User: What surface does this minibinder cover on its target, a hemerythrin domain-containing protein from Micromonosporaceae?

Target: MIQDIVDFSSMQHDRIRRLCDEVDTAGRSGKQRLFNQLAELVSRHEFSDRKVIYPSVVDHTTGGAADAVACMVEAGNILRELSGLQRVAADDVTFDARFANLHRVLLNHMAHEERAEFPLLRLYVPAQRLHAMANEAHDVQTMRRRGSGRSGTSPAASRGAR

Starting binder: PKISEEEIEEIMEEAAEVVAEFVKMEMRSVFNEDELKEKVKKLKKLADRAGGNPDVQRAIYRRVFRYIEKNNE

Co-folded model of the target and the binder:
Amino acid sequence: MIQDIVDFSSMQHDRIRRLCDEVDTAGRSGKQRLFNQLAELVSRHEFSDRKVIYPSVVDHTTGGAADAVACMVEAGNILRELSGLQRVAADDVTFDARFANLHRVLLNHMAHEERAEFPLLRLYVPAQRLHAMANEAHDVQTMRRRGSGRSGTSPAASRGAR
Amino acid sequence: PKISEEEIEEIMEEAAEVVAEFVKMEMRSVFNEDELKEKVKKLKKLADRAGGNPDVQRAIYRRVFRYIEKNNE
């Protein structure tokens, strides 16, 4: 079965949920690394939501536009808090409380999309287009990852162990 | 057409006010989900003044969406 945008986004939501739980339960030595992994994933995911999902909900569904606007506001708030928390050491006394709030807001945001946007996408957008959107989201996230930091070959790729 | 050009302009000016309220929410350090729901209801009521015309409603939402997107950069 070919993956569509709802499948792609739902799988990423599940990864985000699991990683949030890992940050919550991490010991002091692992919490910073796990939070950095979460921050990278959320940033890529929300960027592709903004480029691929929200425009389609506004332009191609009936009844979803107000929720897409709300989700975009939620995403902006999430990214702003995420950026602020990246500047705080994971063992700082304020980190756990701020992360707990971010975790709650992030869960509510993903549930909002799953409840109000994903059903409308499947109802109003042709299946072939939904599959193309999954590829677009993947490509946008891949381009953002490369644009954020790395040129040249990775040493892991040069090891060649297929 | 049920809606005059003047009515459309009035609706768009009020949409700009709703957008300013969304931008203010994004500048806060603490997210308030109830306040967001209230702003969304206000936006839906504004779009409903388009008399159920889907093209006008979509234009309103597209303009709001574009403005918020631009201000999140």
């Amino acid at each position: 079965m070919i993956q569509d945008i709802v499948d792609f986004s739902s799988m990423q939501h599940d990864r985000i949920r699991r990683l949030c739980d890992e940050v919550d339960t991490a010991g002091r030595s692992g919490k910073q690394r796990l939070f950095n992994q979460l921050a990278e994933l959320v940033s890529r995911h929300e960027f592709s939501d903004r480029k691929v999902i929200y425009p389609s909900v506004v332009d191609h569904t009936t009844g979803g536009a107000a929720d897409a606007v709300a989700c975009m506001v939620e995403a902006g708030n999430i990214l702003r808090e995420l950026s602020g928390l990246q500047r705080v050491a994971a063992d700082d006394v304020t980190f756990d409380a701020r992360f707990a709030n971010l975790h709650r807001v992030l869960l509510n945001h993903m549930a909002h999309e799953e409840r109000a946007e994903f059903p409308l996408l499947r109802l109003y957008v042709p299946a072939q287009r939904l599959h193309a959107m999954a590829n677009e989201a993947h490509d946008v996230q891949t381009m953002r990852r490369r644009g954020s930091g790395r040129s040249g070959t990775s040493p892991a790729a040069s090891r060649g162990a297929r | 057409p049920k809606i005059s050009e003047e009515e459309i302009e009035e609706i768009m000016e009020e949409a700009a006010e709703v957008v300013a309220e969304f931008v203010k929410m994004e500048m806060r350090s603490v997210f308030n989900e109830d306040e967001l729901k209230e702003k969304v209801k206000k936006l839906k009521k504004l779009a409903d003044r388009a008399g159920g015309n889907p093209d006008v409603q979509r234009a309103i939402y597209r303009r709001v969406f574009r403005y918020i997107e631009k201000n999140n950069e």

Expert: It covers a helical face centered on target A66, V69, A70, M72 and V73, a nonpolar patch bordered by charged residues such as D59, R80 and R104. All three binder helices and a loop contribute. The structures and outcomes here are computed, and only experiments could confirm them.

User: Each round alters the template, the best design so far. What does E69->Y in binder helix 3 do?

Expert: It ranks higher and becomes the template. Glutamate rests against target M72. Tyrosine keeps that contact, lies along target R50, and hydrogen bonds to target K51 and, through its backbone, to R50. A ring with a polar tip probably suits these long, basic side chains.

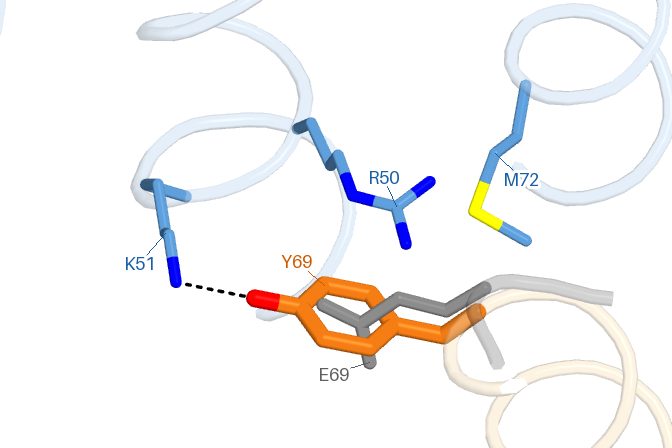
E69->Y with target R50, K51 and M72, showing the old side chain in gray, the new in orange and the target's residues in blue. These views use one predicted model apiece and draw its polar contacts as dashes; the description keeps to bonds found in a majority of the models.

User: And I68->V, next door?

Expert: This ranks lower, so I68 stays. Isoleucine touches target M72 and V73, whereas valine touches V69 and M72. Binder E26 also loses target V73. The shorter side chain seems to leave that part of the patch less well covered.

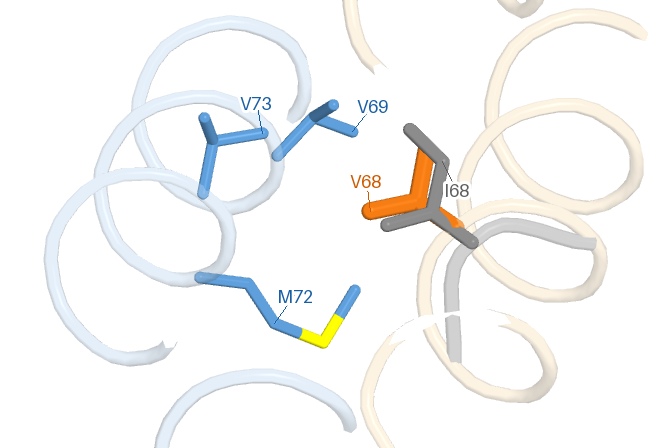
I68->V with target V69, M72 and V73.

User: What about L36->M in helix 2?

Expert: The design ranks far lower, with no reliable placement on the target. Leucine sits against target A70, V73 and E74. Methionine is also nonpolar, so the branched shape of leucine may be what matters.

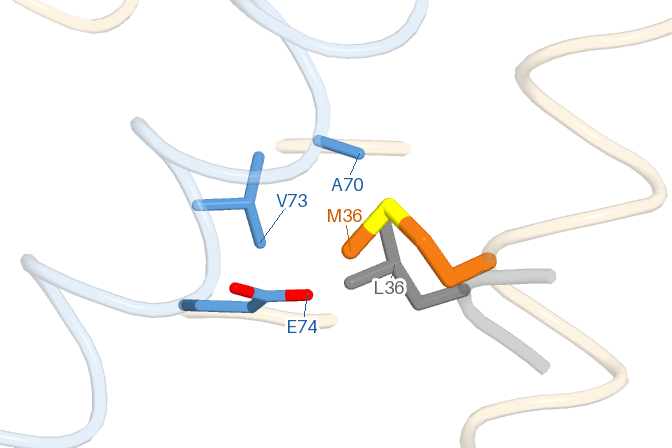
L36->M with target A70, V73 and E74.

User: How does F22->P in helix 1 fare?

Expert: It ranks far lower, and the binding position becomes uncertain. Phenylalanine covers target V69 and V73. Proline offers less reach and lacks the backbone NH a helix relies on, so it may disturb both contact and fold.

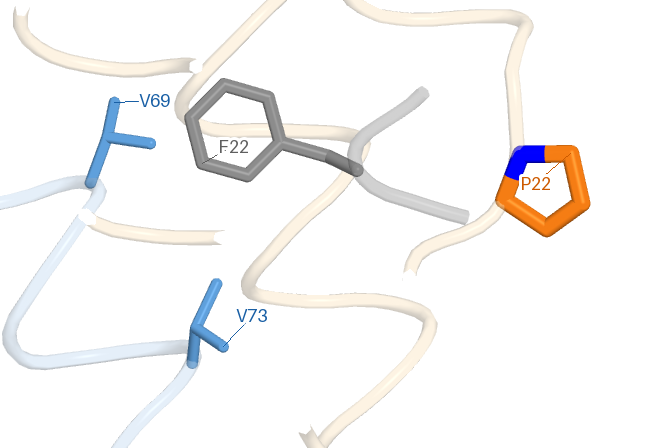
F22->P, laid onto the earlier design's pose, with target V69 and V73.

User: Suppose E26->W, F31->S and F65->Y come together?

Expert: Together they rank far lower, leaving no dependable pose. In the template, E26 touches target V73, the loop residue F31 meets target E74 and N77, and F65 nestles among target Y54, P55, V58, V69 and M72. Adding bulk, removing a ring and adding a hydroxyl could each hurt, but this round cannot separate them.

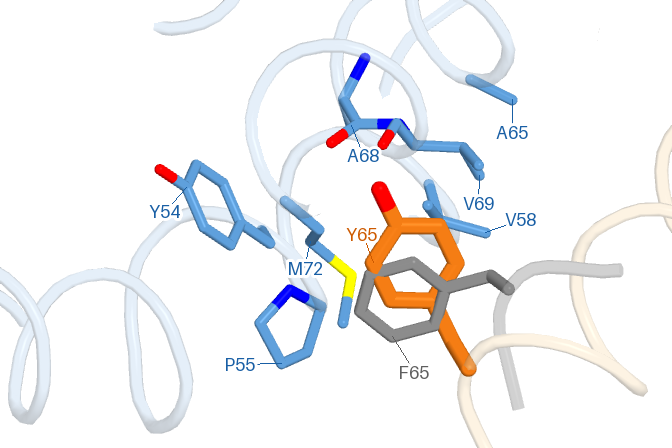
F65->Y with target Y54, P55, V58, V69 and M72.

User: And F31->I, F65->M and Y69->L?

Expert: That combination ranks lower. I31 keeps target E74 and N77 and adds V73, while M65 loses target V69. L69 still touches target R50 and M72 but lacks tyrosine's hydrogen bonds. Elsewhere, binder E26 and R28 gain backbone hydrogen bonds to target N77, and binder E33 loses its salt bridge to target R104. The polar losses may outweigh the gains, though no swap is isolated.

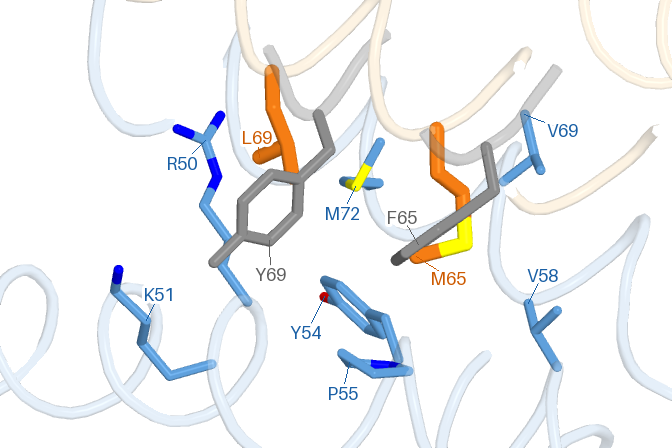
F65->M and Y69->L with target R50, K51, Y54, P55, V58, V69 and M72.

User: What happens with R28->P, R62->K and Y69->L?

Expert: The result ranks far lower. In the loop, R28 has no steady contact, while P28 makes a backbone hydrogen bond to target N101. K62 preserves helix 3's salt bridge to target D59, and L69 again gives up tyrosine's hydrogen bonds. Binder M27 gains target N77, E81 and L102, while binder E26 and F65 lose target V73 and V69, respectively. These mixed changes do not explain so large a drop.

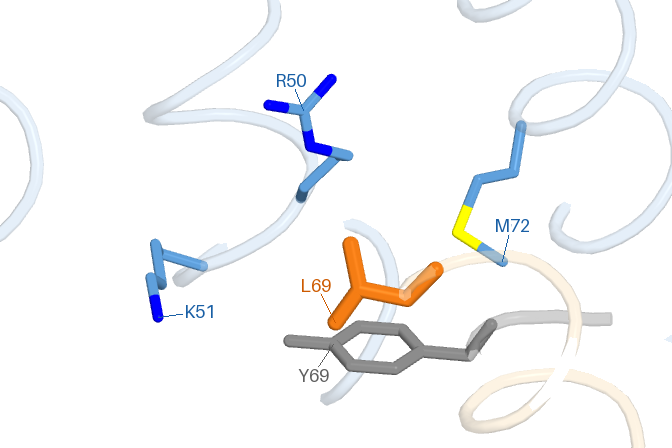
Y69->L with target R50, K51 and M72.

User: How about L43->F in helix 2?

Expert: It ranks far lower, and no convincing complex emerges. Leucine rests on target V69 in the middle of the interface, where a rigid ring may have too little room.

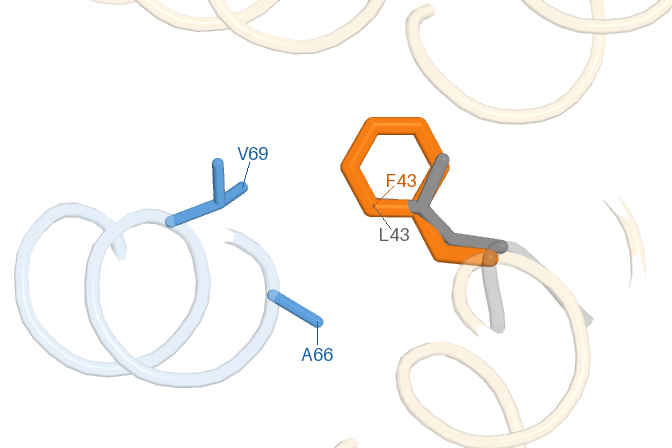
L43->F with target A66 and V69.

User: And F31->T, E33->D and L43->Y?

Expert: These also rank far lower, without a trustworthy pose. The template's F31 touches target E74 and N77, E33 pairs with target R104, and L43 meets target V69. Another ring at 43 fits the crowding idea, but the smaller threonine or shorter aspartate could also be responsible.

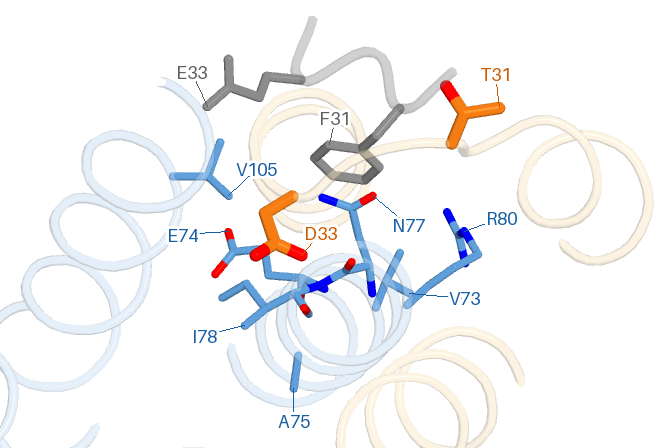
F31->T and E33->D, laid onto the earlier design's pose, with target V73, E74, N77, R80 and V105.

User: What does Y61->N in helix 3 do?

Expert: It ranks lower. Tyrosine covers target A65 and A66, whereas asparagine only grazes target V58, T61 and A65. The binder shifts: its K44 gains a salt bridge to target D67, but its V40, L43 and R62 lose their contacts with target A70, V69 and D59. The broad ring probably helps seat the binder over the small alanines.

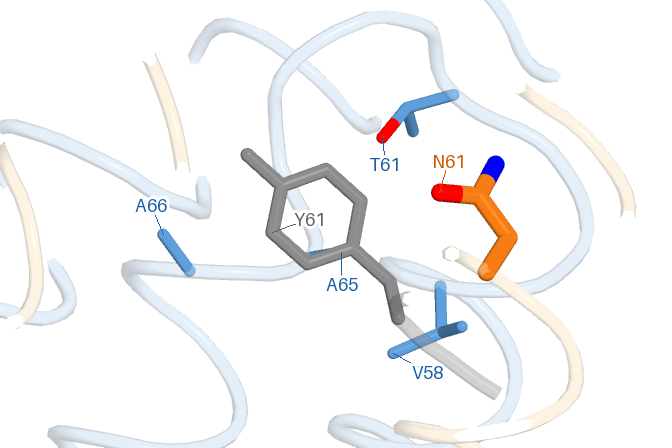
Y61->N with target V58, T61, A65 and A66.

User: And F31->S by itself?

Expert: Alone, it ranks far lower, and the pose is no longer reliable. Serine is probably too small and polar to replace a ring lying across target E74 and N77. This could account for the earlier drop involving S31, though it does not clear the accompanying swaps.

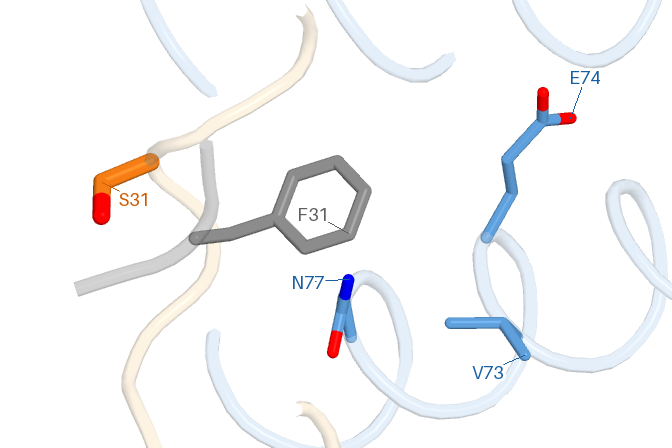
F31->S with target V73, E74 and N77.

User: What about E26->Q in helix 1?

Expert: The swap ranks higher and joins Y69 in the template. Glutamate touches target V73, while the glutamine variant makes a backbone hydrogen bond to target R80. The starting glutamate makes that bond too, so it is an incomplete explanation. A neutral amide may sit more easily beside the nonpolar patch.

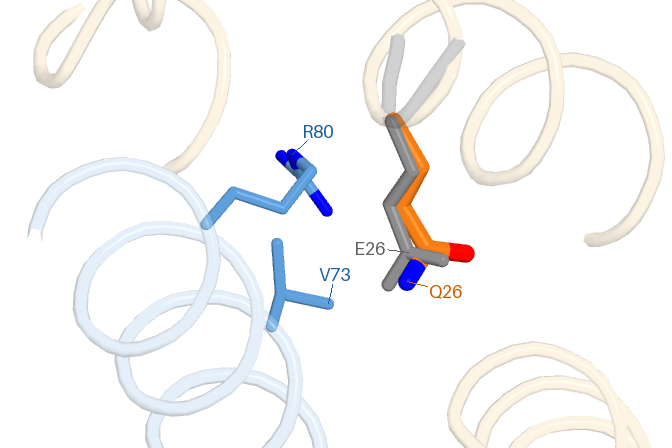
E26->Q with target V73 and R80.

User: How does V40->F in helix 2 turn out?

Expert: It ranks far lower, with the binder's placement in doubt. Valine fits against target A70. Such a small partner lets the helices approach closely, and phenylalanine probably forces them apart.

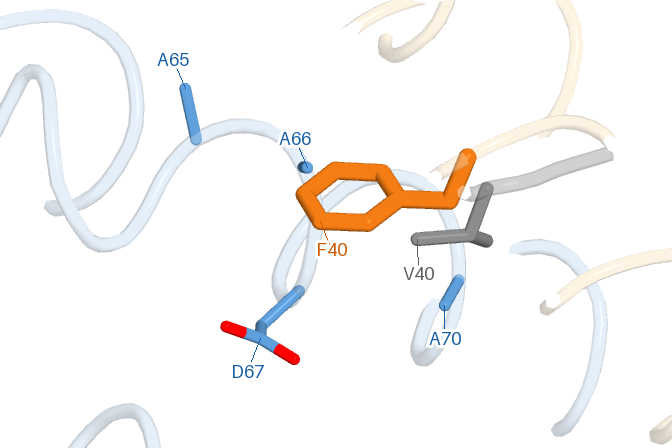
V40->F, laid onto the earlier design's pose, with target A65, A66, D67 and A70.

User: And F65->L in helix 3?

Expert: This one ranks higher, and the template takes it on. Leucine retains target Y54, P55, V69 and M72 but lets go of V58. Binder M25 gains a backbone hydrogen bond to target N77, while binder Q26 reaches target G76 and hydrogen bonds to the backbone of target M72. A more compact side chain may let the binder settle closer. The earlier methionine and tyrosine come with other swaps, so they offer no clean comparison.

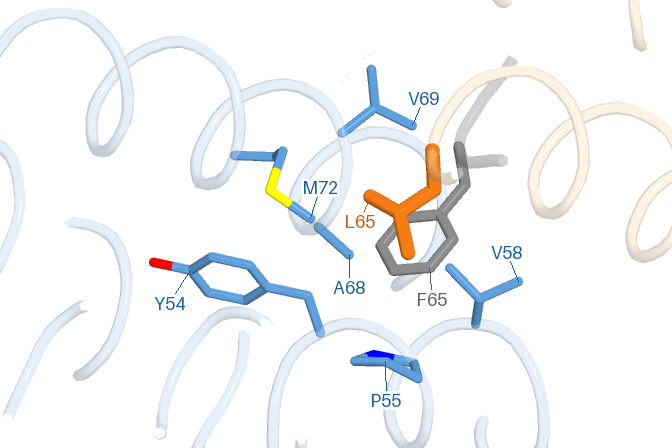
F65->L with target Y54, P55, V58, V69 and M72.

User: What of F22->E, E33->H and Y69->F?

Expert: The trio ranks far lower and yields no credible pose. In this template, F22 covers target V69 and V73, E33 bonds to target R104 and N108, and Y69 touches target R50 and M72, now without its hydrogen bonds. Burying a charge at 22 or losing the salt bridge at 33 could be costly, but neither is tested alone.

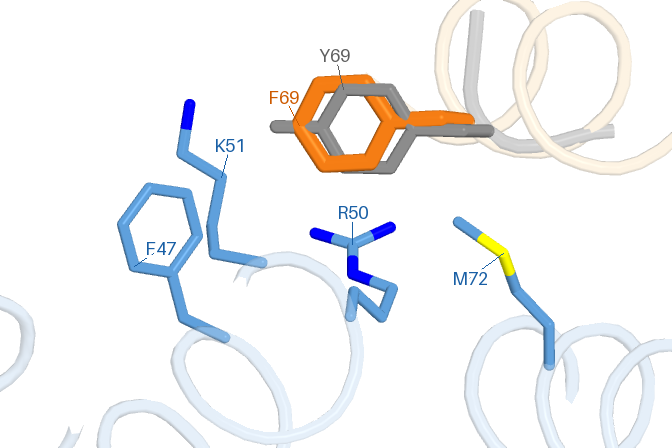
Y69->F with target F47, R50, K51 and M72.

User: And F22->L, R28->S and N72->S?

Expert: They rank higher, and all enter the template. L22 keeps target V73 but loses V69. S28 retains arginine's backbone hydrogen bond to target N77. Near the binder's end, N72 only brushes target R50, M72 and G76, whereas S72 hydrogen bonds to R50. Binder Y61 gains target V58, while binder Q26 and M27 lose hydrogen bonds to target M72 and R80. The new serine bond may help, but credit belongs to the group.

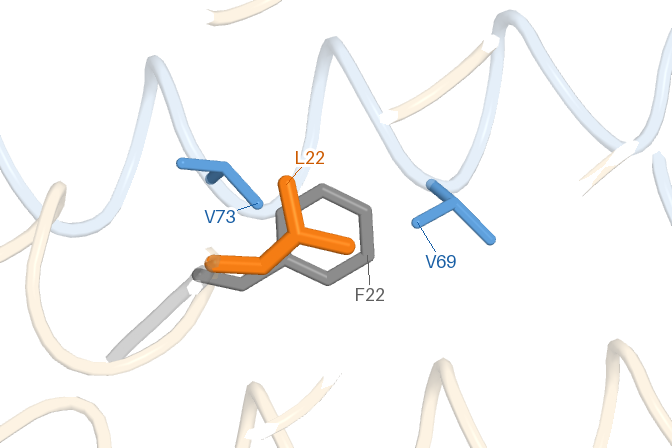
F22->L with target V69 and V73.

User: What does S28->L do in the loop?

Expert: It ranks about the same, so S28 stays. Both residues hydrogen bond to target N77 through the backbone, which probably explains why the side chain matters little here.

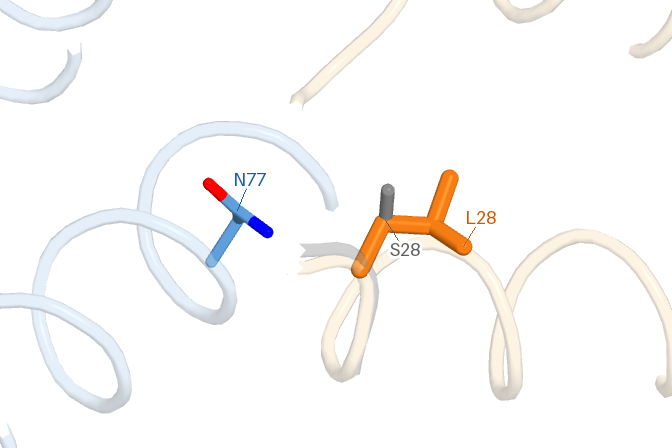
S28->L with target N77.

User: And E73->D at the binder's tip?

Expert: The ranking is essentially unchanged, and the template keeps E73. Either acid only skims target R80, so shortening it has little to disrupt.

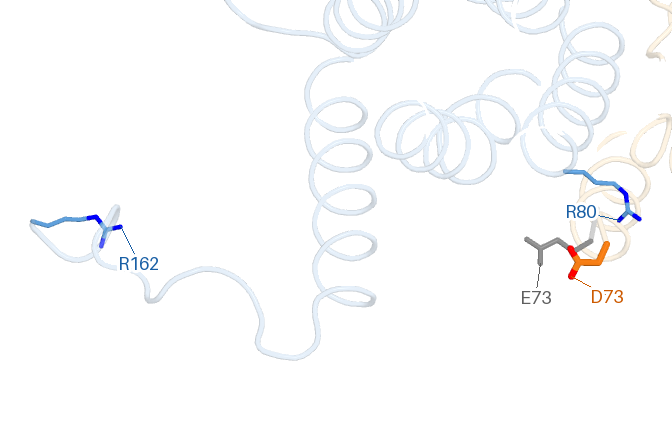
E73->D with target R80 and R162.

User: Which design comes out best overall?

Expert: The template carrying F22->L, E26->Q, R28->S, F65->L, E69->Y and N72->S. It ranks far higher than the start, and its interface is predicted with confidence.

Final binder: PKISEEEIEEIMEEAAEVVAELVKMQMSSVFNEDELKEKVKKLKKLADRAGGNPDVQRAIYRRVLRYIYKNSE

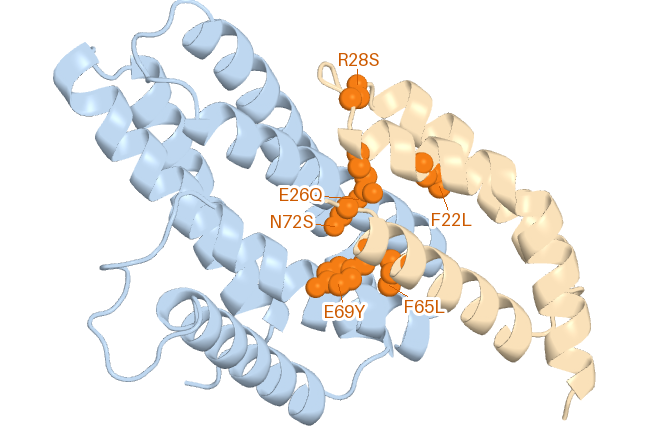
The whole final complex, with the target in pale blue, the binder in pale orange and side chains that differ from the start as orange spheres.

User: So what does this target want from a binder?

Expert: The predictions favor closely fitted nonpolar side chains over target V69, A70, M72 and V73, supplied by binder L22, L36, V40, L43, L65 and I68. Size and shape both appear to count: leucine beats phenylalanine at 65 and methionine at 36, and isoleucine beats valine at 68.

Around that center, they favor rings: binder F31 over target E74 and N77, Y61 over target A65 and A66, and Y69 beside target R50. Neutral glutamine is preferred to glutamate at binder 26. The best model also pairs binder E33 with target R104, R62 with target D59 and S72 with target R50, though those bonds are not tested alone. Binder positions 28 and 73 tolerate the single swaps tried.

The predictions argue against aromatic bulk at binder 40 or 43, proline at 22, and small polar residues at 31 or 61.